Fitting a helical minibinder to a Herbaspirillum hydroxylase

A protein surface built from loops and helices poses a mixed chemical problem. Its nonpolar side chains can be buried, but the charged groups and exposed backbone among them need new partners when water is displaced. The site considered here, on a hydroxylase from Herbaspirillum, is such a surface. All structures and binding effects below, however plausible, are computed and have not been measured.

The target sequence, possibly one domain of the enzyme, is: MAAITDVSAPFPYDGPHALQGPIQQALTRVIDPELALSIVDVGLIYSVRVADGVAHVELTMTSPACPLSEVVLDDARTEMRKVLPAGHGLDIQLVWEPPWEPARMSAKARHLMGW

The starting minibinder, 94 residues long, is: PAMFKRQMDRLADLIKELVREYGDDNEVIKELIKRFKKVRKEYEDFEERFERYRKSRDEDEKEELYKMLRKITRKMVDIQDIYYDFIEKVKRRQ

Predicted structure:
């Protein structure tokens, strides 16, 4: 069973161990400009899988109506390319299931929001 | 940008709480106050420039505004990180 690989990890990761840290840091640098919070702290990264020379990222937004989703997607692509090996493909998909909910936020994010 | 303003107001309140509890002579709190005042001024300048852009619709101005917003947002996150690290360190002393 491929359950959650690390309870302390901010999102599920399936891929080379050497890339896990760099990928986590890269995605942490991506900021939701409406919330002024890292997308990792908001809980917008649903999964990362690196297989067969391609990194697959499932990303969501707090609302389907968010007008800045393309900014977040472009920033995520930029940061991921900084840490992926040369020649790796990158596929970032905006997904809506399951719907995002506040419980996905880190304790840090909840404190900063006042929740 | 309405949510960003709300986040700045929230952070101002959090910093005020730190000053009340630990004083404003703490080096971390002094740094937080200094950085926050700067970001607030930069955001006010951004808002003024953004309002002029809405009238002109100059595409080159739009790109510069995005660059400004990214920088301001990064600075805001930096302040939040400093704040939260301080809170975590103080909490662990208890």
């Amino acid at each position: 069973m491929a359950a959650i690989t690390d309870v302390s990890a901010p999102f599920p990761y399936d891929g080379p161990h050497a890339l896990q840290g760099p990928i986590q840091q890269a995605l942490t640098r991506v900021i939701d400009p409406e919330l002024a919070l890292s997308i990792v702290d908001v809980g917008l990264i649903y999964s990362v899988r690196v297989a067969d020379g391609v990194a697959h990222v499932e990303l969501t937004m707090t609302s389907p109506a968010c007008p800045l989703s393309e900014v977040v997607l472009d920033d995520a692509r930029t940061e991921m390319r900084k840490v992926l090996p040369a020649g790796h493909g990158l596929d970032i998909q905006l997904v809506w299931e399951p719907p995002w909910e506040p419980a996905r936020m880190s304790a840090k994010a909840r404190h900063l929001m006042g929740w | 940008p309405a949510m960003f303003k709300r986040q700045m107001d929230r952070l101002a309140d959090l910093i005020k709480e730190l000053v009340r509890e630990y004083g404003d002579d703490n080096e971390v709190i002094k740094e937080l106050i200094k950085r926050f005042k700067k970001v607030r001024k930069e955001y006010e300048d951004f808002e003024e420039r953004f309002e002029r852009y809405r009238k002109s619709r100059d595409e080159d101005e739009k790109e510069e505004l995005y660059k400004m917003l990214r920088k301001i947002t990064r600075k805001m996150v930096d302040i939040q990180d400093i704040y939260y690290d301080f809170i975590e360190k103080v909490k662990r002393r208890q």

The binder meets the target with its first and third helices. Every change is made in the binder, and each design is built from and compared with the baseline, the best design so far. Changes carry forward only when a design becomes the new baseline.

The first design combines Phe4Leu, Arg70Gln and Tyr83Arg. Phe4 rests on target Ala36, Arg70 forms a salt bridge with target Asp75, and Tyr83 lies against target His111 and Leu112, hydrogen bonding to the histidine. The combination is predicted to weaken binding greatly. No reliable complex emerges, so the loss cannot be traced to one change.

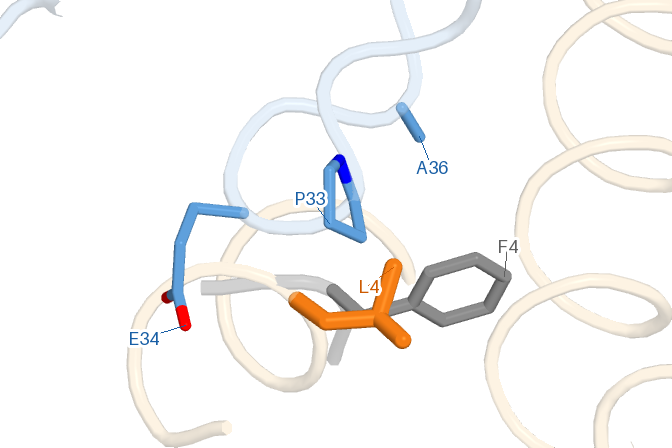
Phe4Leu, with the old side chain gray, the new one orange, and target Pro33, Glu34 and Ala36 blue. Dashes in these pictures mark polar contacts in a single prediction; only those that persist from model to model count as bonds in the text.

Arg10Tyr replaces a first-helix arginine that hydrogen bonds to the backbone of target His111 and touches Gly114. Predicted affinity is essentially unchanged, and the baseline stays. The tyrosine lies against target Leu112, Met113 and Gly114, so its packing may compensate for the lost hydrogen bond.

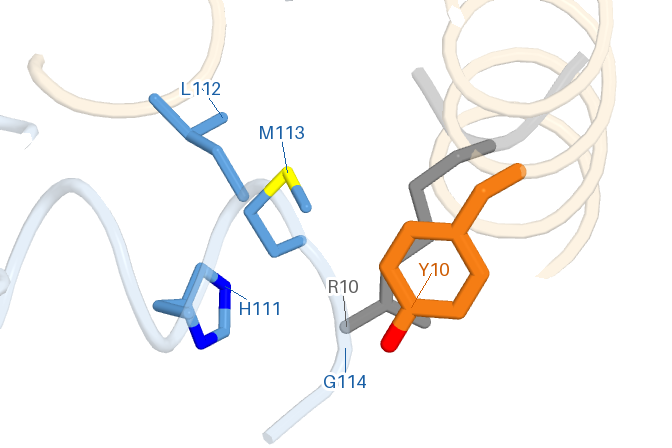
Arg10Tyr beside target His111, Leu112, Met113 and Gly114.

Arg10Glu reverses the charge of that same arginine beside target His111 and Gly114. The calculation strongly disfavors it and finds no dependable binding position. A target helix ends here, and its exposed carbonyl oxygens probably accept a positive or neutral neighbor while repelling a carboxylate.

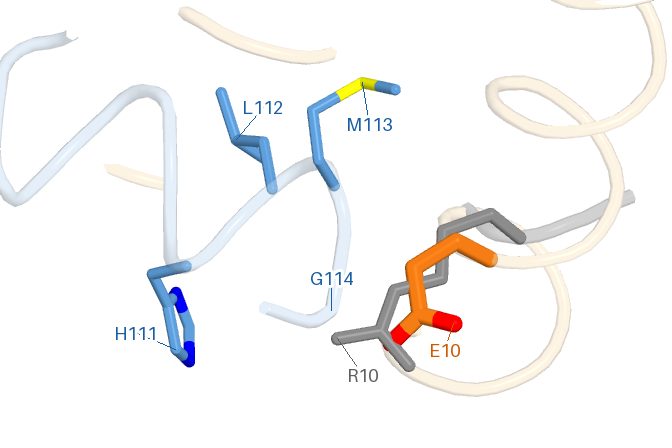
Arg10Glu beside target His111, Leu112, Met113 and Gly114.

The next design joins Arg6Val, Leu14Phe and Arg70Phe. Arg6 grazes target Trp115, Leu14 grazes target His111 and Leu112, and Arg70 pairs with target Asp75. This is a poorer predicted binder. Val6 makes no lasting contact, Phe14 meets target Leu112, and Phe70 covers target Pro33, Val71, Val72 and Asp75. The added packing may not repay the cost of covering an aspartate deprived of its partner.

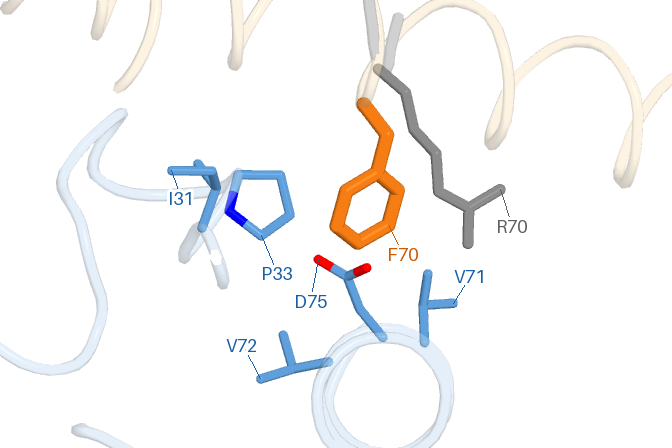
Arg70Phe near target Pro33, Val71, Val72 and Asp75.

Gln80Tyr and Tyr83Ser alter the third helix. Gln80 hydrogen bonds to the backbone of target Ala36, Tyr83 bonds to target His111, and both touch target Leu112. The pair is expected to reduce affinity sharply. The binder cannot be placed with confidence, perhaps because tyrosine crowds the target loop, serine leaves a gap, or both.

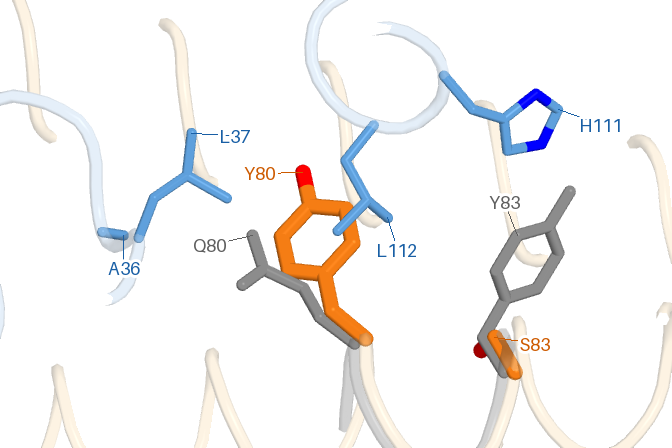
Gln80Tyr and Tyr83Ser, overlaid on the baseline pose, with target Ala36, Leu37, His111 and Leu112.

Gln80Arg changes only the glutamine spanning target Ala36 and Leu112. It is predicted to weaken binding. Arginine still touches Leu112 and bonds to the target backbone at Leu35 and Ala36, but binder Gln7 loses its own bond to Leu35. The longer side chain seems to compete with its neighbor for the loop.

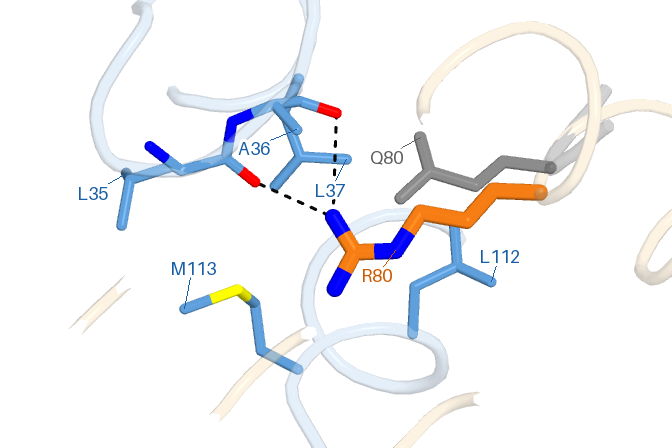
Gln80Arg among target Leu35, Ala36, Leu37 and Leu112.

Asn26Gln lengthens a binder loop residue that has no persistent contact with the target. The calculation shows no clear preference, and the change is not kept. Glutamine also stays clear of the target, which probably explains the indifference.

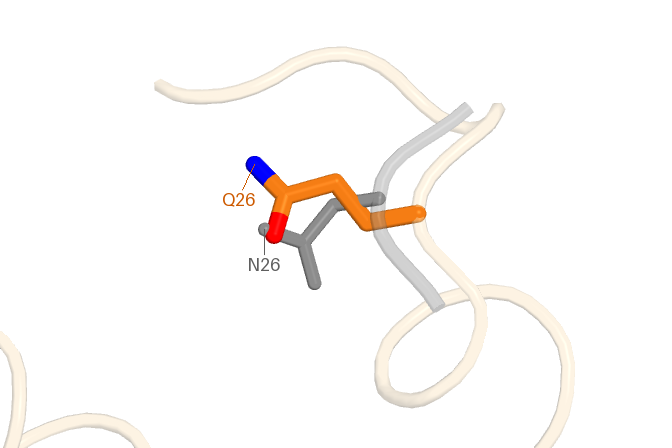
Asn26Gln, with no target residue near enough to draw.

Met3Lys comes with Thr73Tyr. Met3 lies against target Glu34 and Leu35, and Thr73 against target Ile31 and Ala36. The result is a much poorer predicted binder, with no well-defined complex. A ring may be too bulky at position 73, or lysine may suit the target leucine poorly.

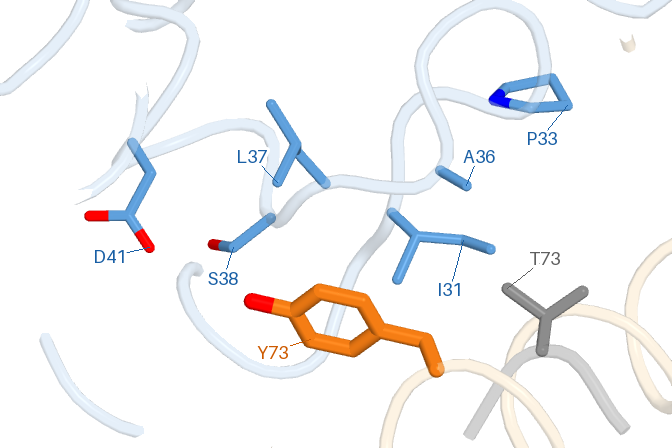
Thr73Tyr near target Ile31, Pro33 and Ala36.

Phe4Leu, made alone, replaces the ring resting on target Ala36. It is expected to enhance affinity greatly and becomes the baseline. The backbone of Leu4 hydrogen bonds to that of target Glu34, and binder Val77 gains contact with target Leu37. Since the new bond involves no side chain, leucine probably helps by letting the helix settle against the loop. The first design's loss therefore points to Arg70Gln, Tyr83Arg or both.

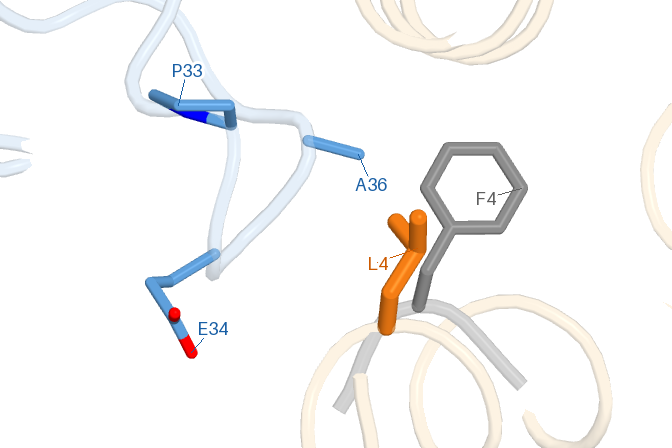
Phe4Leu beside target Pro33, Glu34 and Ala36.

Gln7Lys, Leu69Ala and Gln80Asn are made together. Gln7 and Gln80 hydrogen bond to the target backbone at Leu35 and Ala36 respectively, while Leu69 touches target Pro33. The set is strongly disfavored by the calculation. No trustworthy arrangement is found, possibly because several holds on the same target loop are disturbed at once.

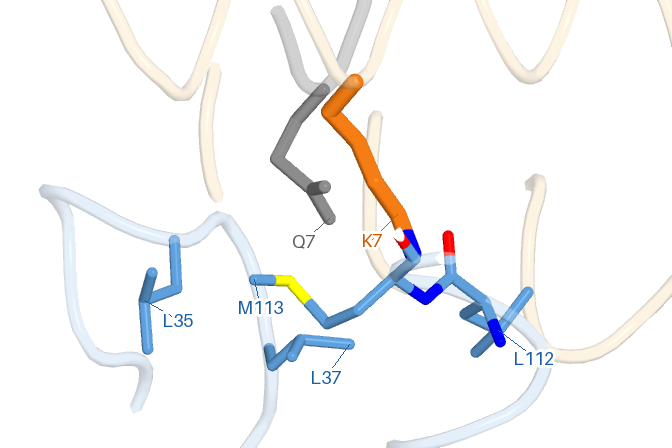
Gln7Lys, overlaid on the baseline pose, with target Leu35, Leu37, Leu112 and Met113.

Another design pairs Leu14Ile with Arg74Phe. Leu14 brushes target His111 and Leu112, and Arg74 bonds to the backbone of target Arg29 and touches Ile31. The pair is expected to reduce affinity. Phe74 meets Arg29 and Ile31 without the hydrogen bond, and the binder shifts, bringing its Arg10, Leu11 and Ile14 against target Trp115. Binder Leu4 and Gln7 lose their bonds to the target loop, which likely outweighs the new packing.

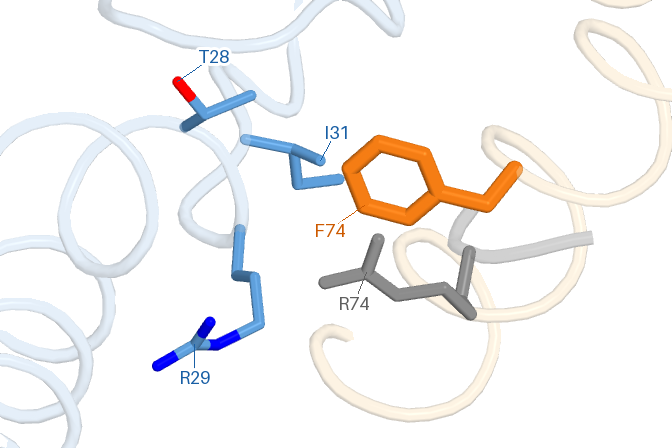
Arg74Phe beside target Thr28, Arg29 and Ile31.

Met3Arg and Leu14Ser replace a methionine on target Leu35 and the leucine near target His111 and Leu112. This design is a poorer predicted binder. Arg3 lies against target Glu34 instead, Ser14 makes no lasting contact, and binder Tyr83 loses its packing against His111. Reduced nonpolar burial is a plausible cause.

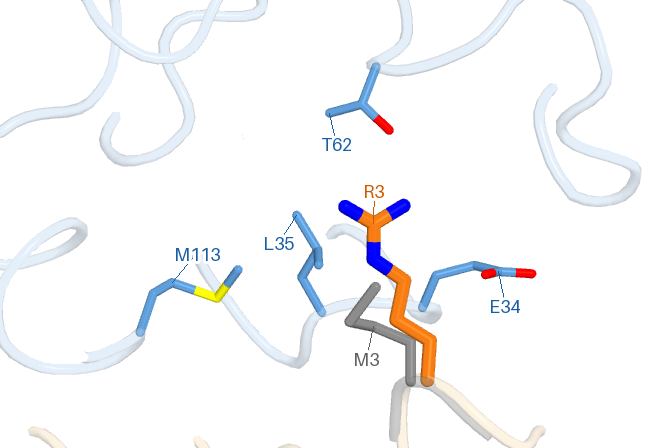
Met3Arg near target Glu34, Leu35, Thr62 and Met113.

Gln7Asn is combined with Tyr84Trp. Gln7 touches target Leu35 and Met113 and bonds to the Leu35 backbone, while Tyr84 lies against target Lys108 and His111. The pair is predicted to strengthen binding, and both changes enter the baseline. Asn7 keeps the hydrogen bond but sheds the packing, and Trp84 keeps the tyrosine's partners. The shorter amide may fit more easily, or the broader ring may cover more surface.

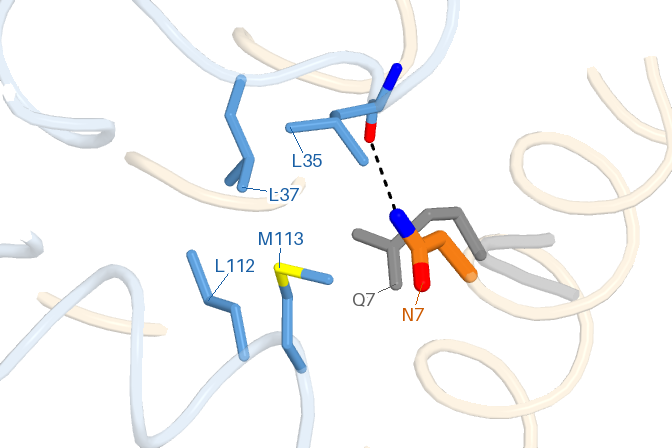
Gln7Asn among target Leu35, Leu37, Leu112 and Met113.

Leu14Ile and Gln80Met follow. Leu14 now rests against target His111 and Leu112, and Gln80 still bonds to the backbone of target Ala36. Together they are expected to reduce affinity greatly. Ile14 only skims Leu112, while Met80 touches it but loses the bond to Ala36. Leaving that backbone group without a partner is probably costly, although looser packing at position 14 may contribute.

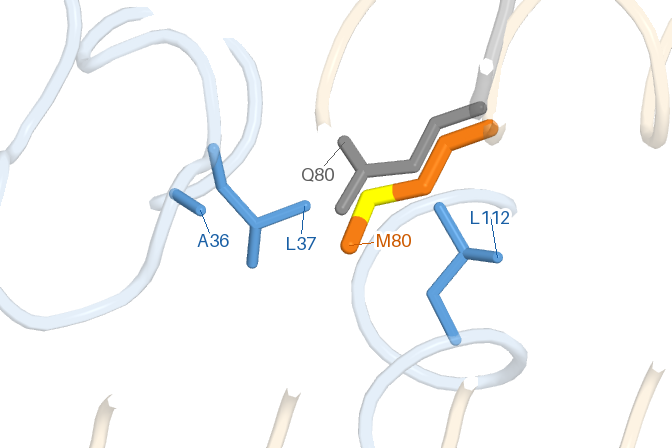
Gln80Met beside target Ala36, Leu37 and Leu112.

The next design carries Arg6His, Tyr66Phe and Arg70Tyr. Arg6 has no regular partner in this baseline, Tyr66 grazes target Leu68, and Arg70 pairs with target Asp75. The calculation strongly disfavors the set. Yet His6 bonds to the backbone of target Met113, Phe66 meets target Leu68 and Val71, and Tyr70 hydrogen bonds to Asp75. The lost salt bridge may matter, but the contacts do not explain so large a decline.

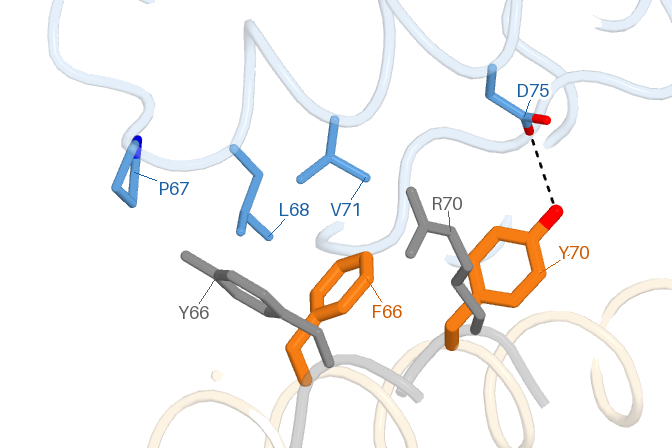
Tyr66Phe and Arg70Tyr near target Pro67, Leu68, Val71 and Asp75.

Arg10Ile, Thr73Met and Gln80Trp involve both contact helices. Arg10 and Gln80 bond to the target backbone at His111 and Ala36 respectively, and Thr73 sits against target Pro33 and Ala36. Binding is predicted to weaken greatly, and no credible complex forms. Lost hydrogen bonds and added bulk beside the loop are both possible causes.

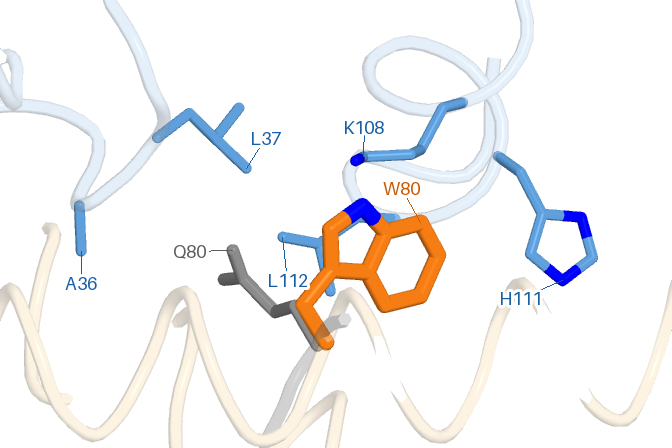
Gln80Trp near target Ala36, Leu37, His111 and Leu112.

Val28Thr, Thr73Ala and Ile87Leu are made together. Thr73 touches target Pro33 and Ala36, whereas Val28 in the second helix and Ile87 in the third lack stable target contacts. The calculation favors this design, which becomes the baseline. Ala73 keeps the threonine's partners, Leu87 reaches target His111, and binder Leu4, Arg10 and Arg70 gain packing. A smaller residue at 73 may allow closer seating while Leu87 extends the interface, though no change is tested alone.

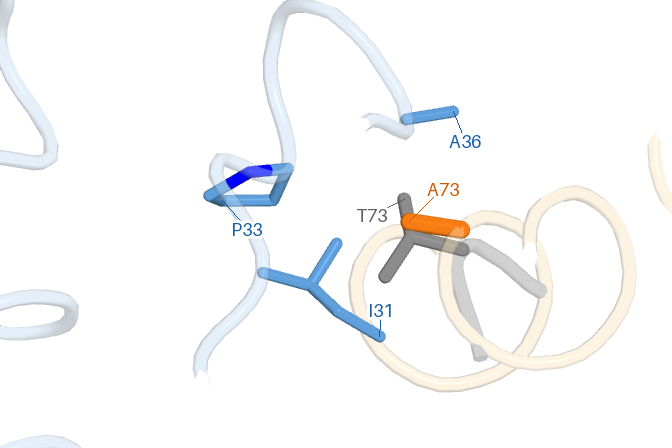
Thr73Ala beside target Ile31, Pro33 and Ala36.

Lys62Arg alters a third-helix residue that does not engage the target. Predicted binding is about the same, so the baseline stands. Arginine finds no target partner either, and presumably just preserves the charge.

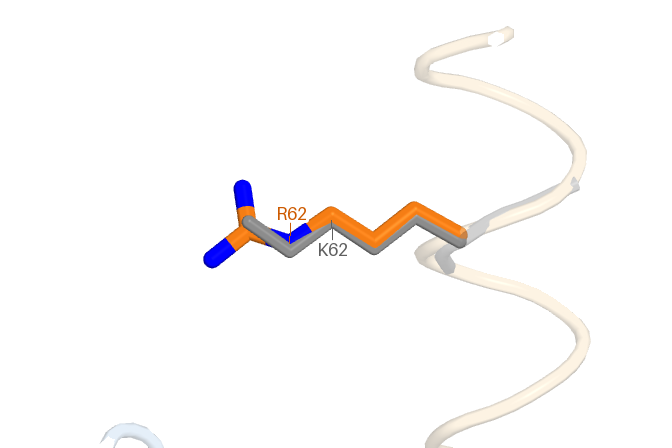
Lys62Arg, with no target residue near enough to draw.

The best design overall carries Phe4Leu, Gln7Asn, Val28Thr, Thr73Ala, Tyr84Trp and Ile87Leu. It is a far better predicted binder than the start, and its interface is modelled with confidence.

Its sequence is: PAMLKRNMDRLADLIKELVREYGDDNETIKELIKRFKKVRKEYEDFEERFERYRKSRDEDEKEELYKMLRKIARKMVDIQDIYWDFLEKVKRRQ

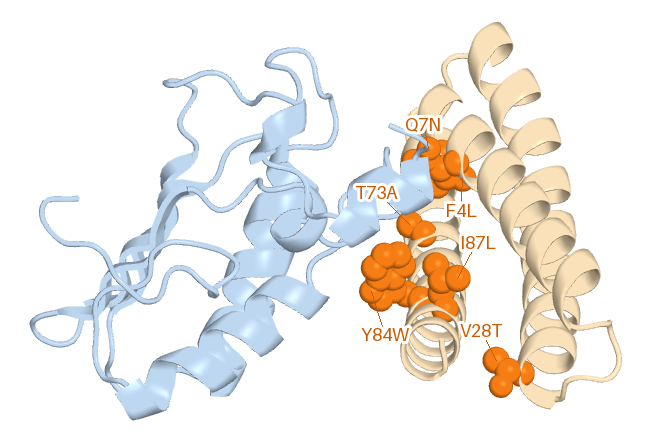
The whole final complex, with the target pale blue, the binder pale orange, and side chains that differ from the start as orange spheres.

The predictions favor a binder that hydrogen bonds to the backbone of the target loop, through Leu4 to target Glu34, Asn7 to target Leu35 and Gln80 to target Ala36. Leucine in place of phenylalanine at position 4 is the only gain isolated to one change, and every design replacing Gln80 is disfavored. Compact nonpolar side chains, such as binder Ala73 and Val77, appear to suit the surface around these bonds.

At target His111 and Leu112, the favored design supplies nonpolar and aromatic cover from Leu14, Tyr83, Trp84 and Leu87, with arginine or tyrosine acceptable at position 10. It also keeps salt bridges from binder Arg70 to target Asp75 and from binder Asp81 to target Lys108. The predictions argue against negative charge at position 10 and, less directly because the changes come in combination, against bulk at 73 and against exchanging Arg70 or Arg74 for a ring. Extra packing appears to help here when the existing polar interactions survive it.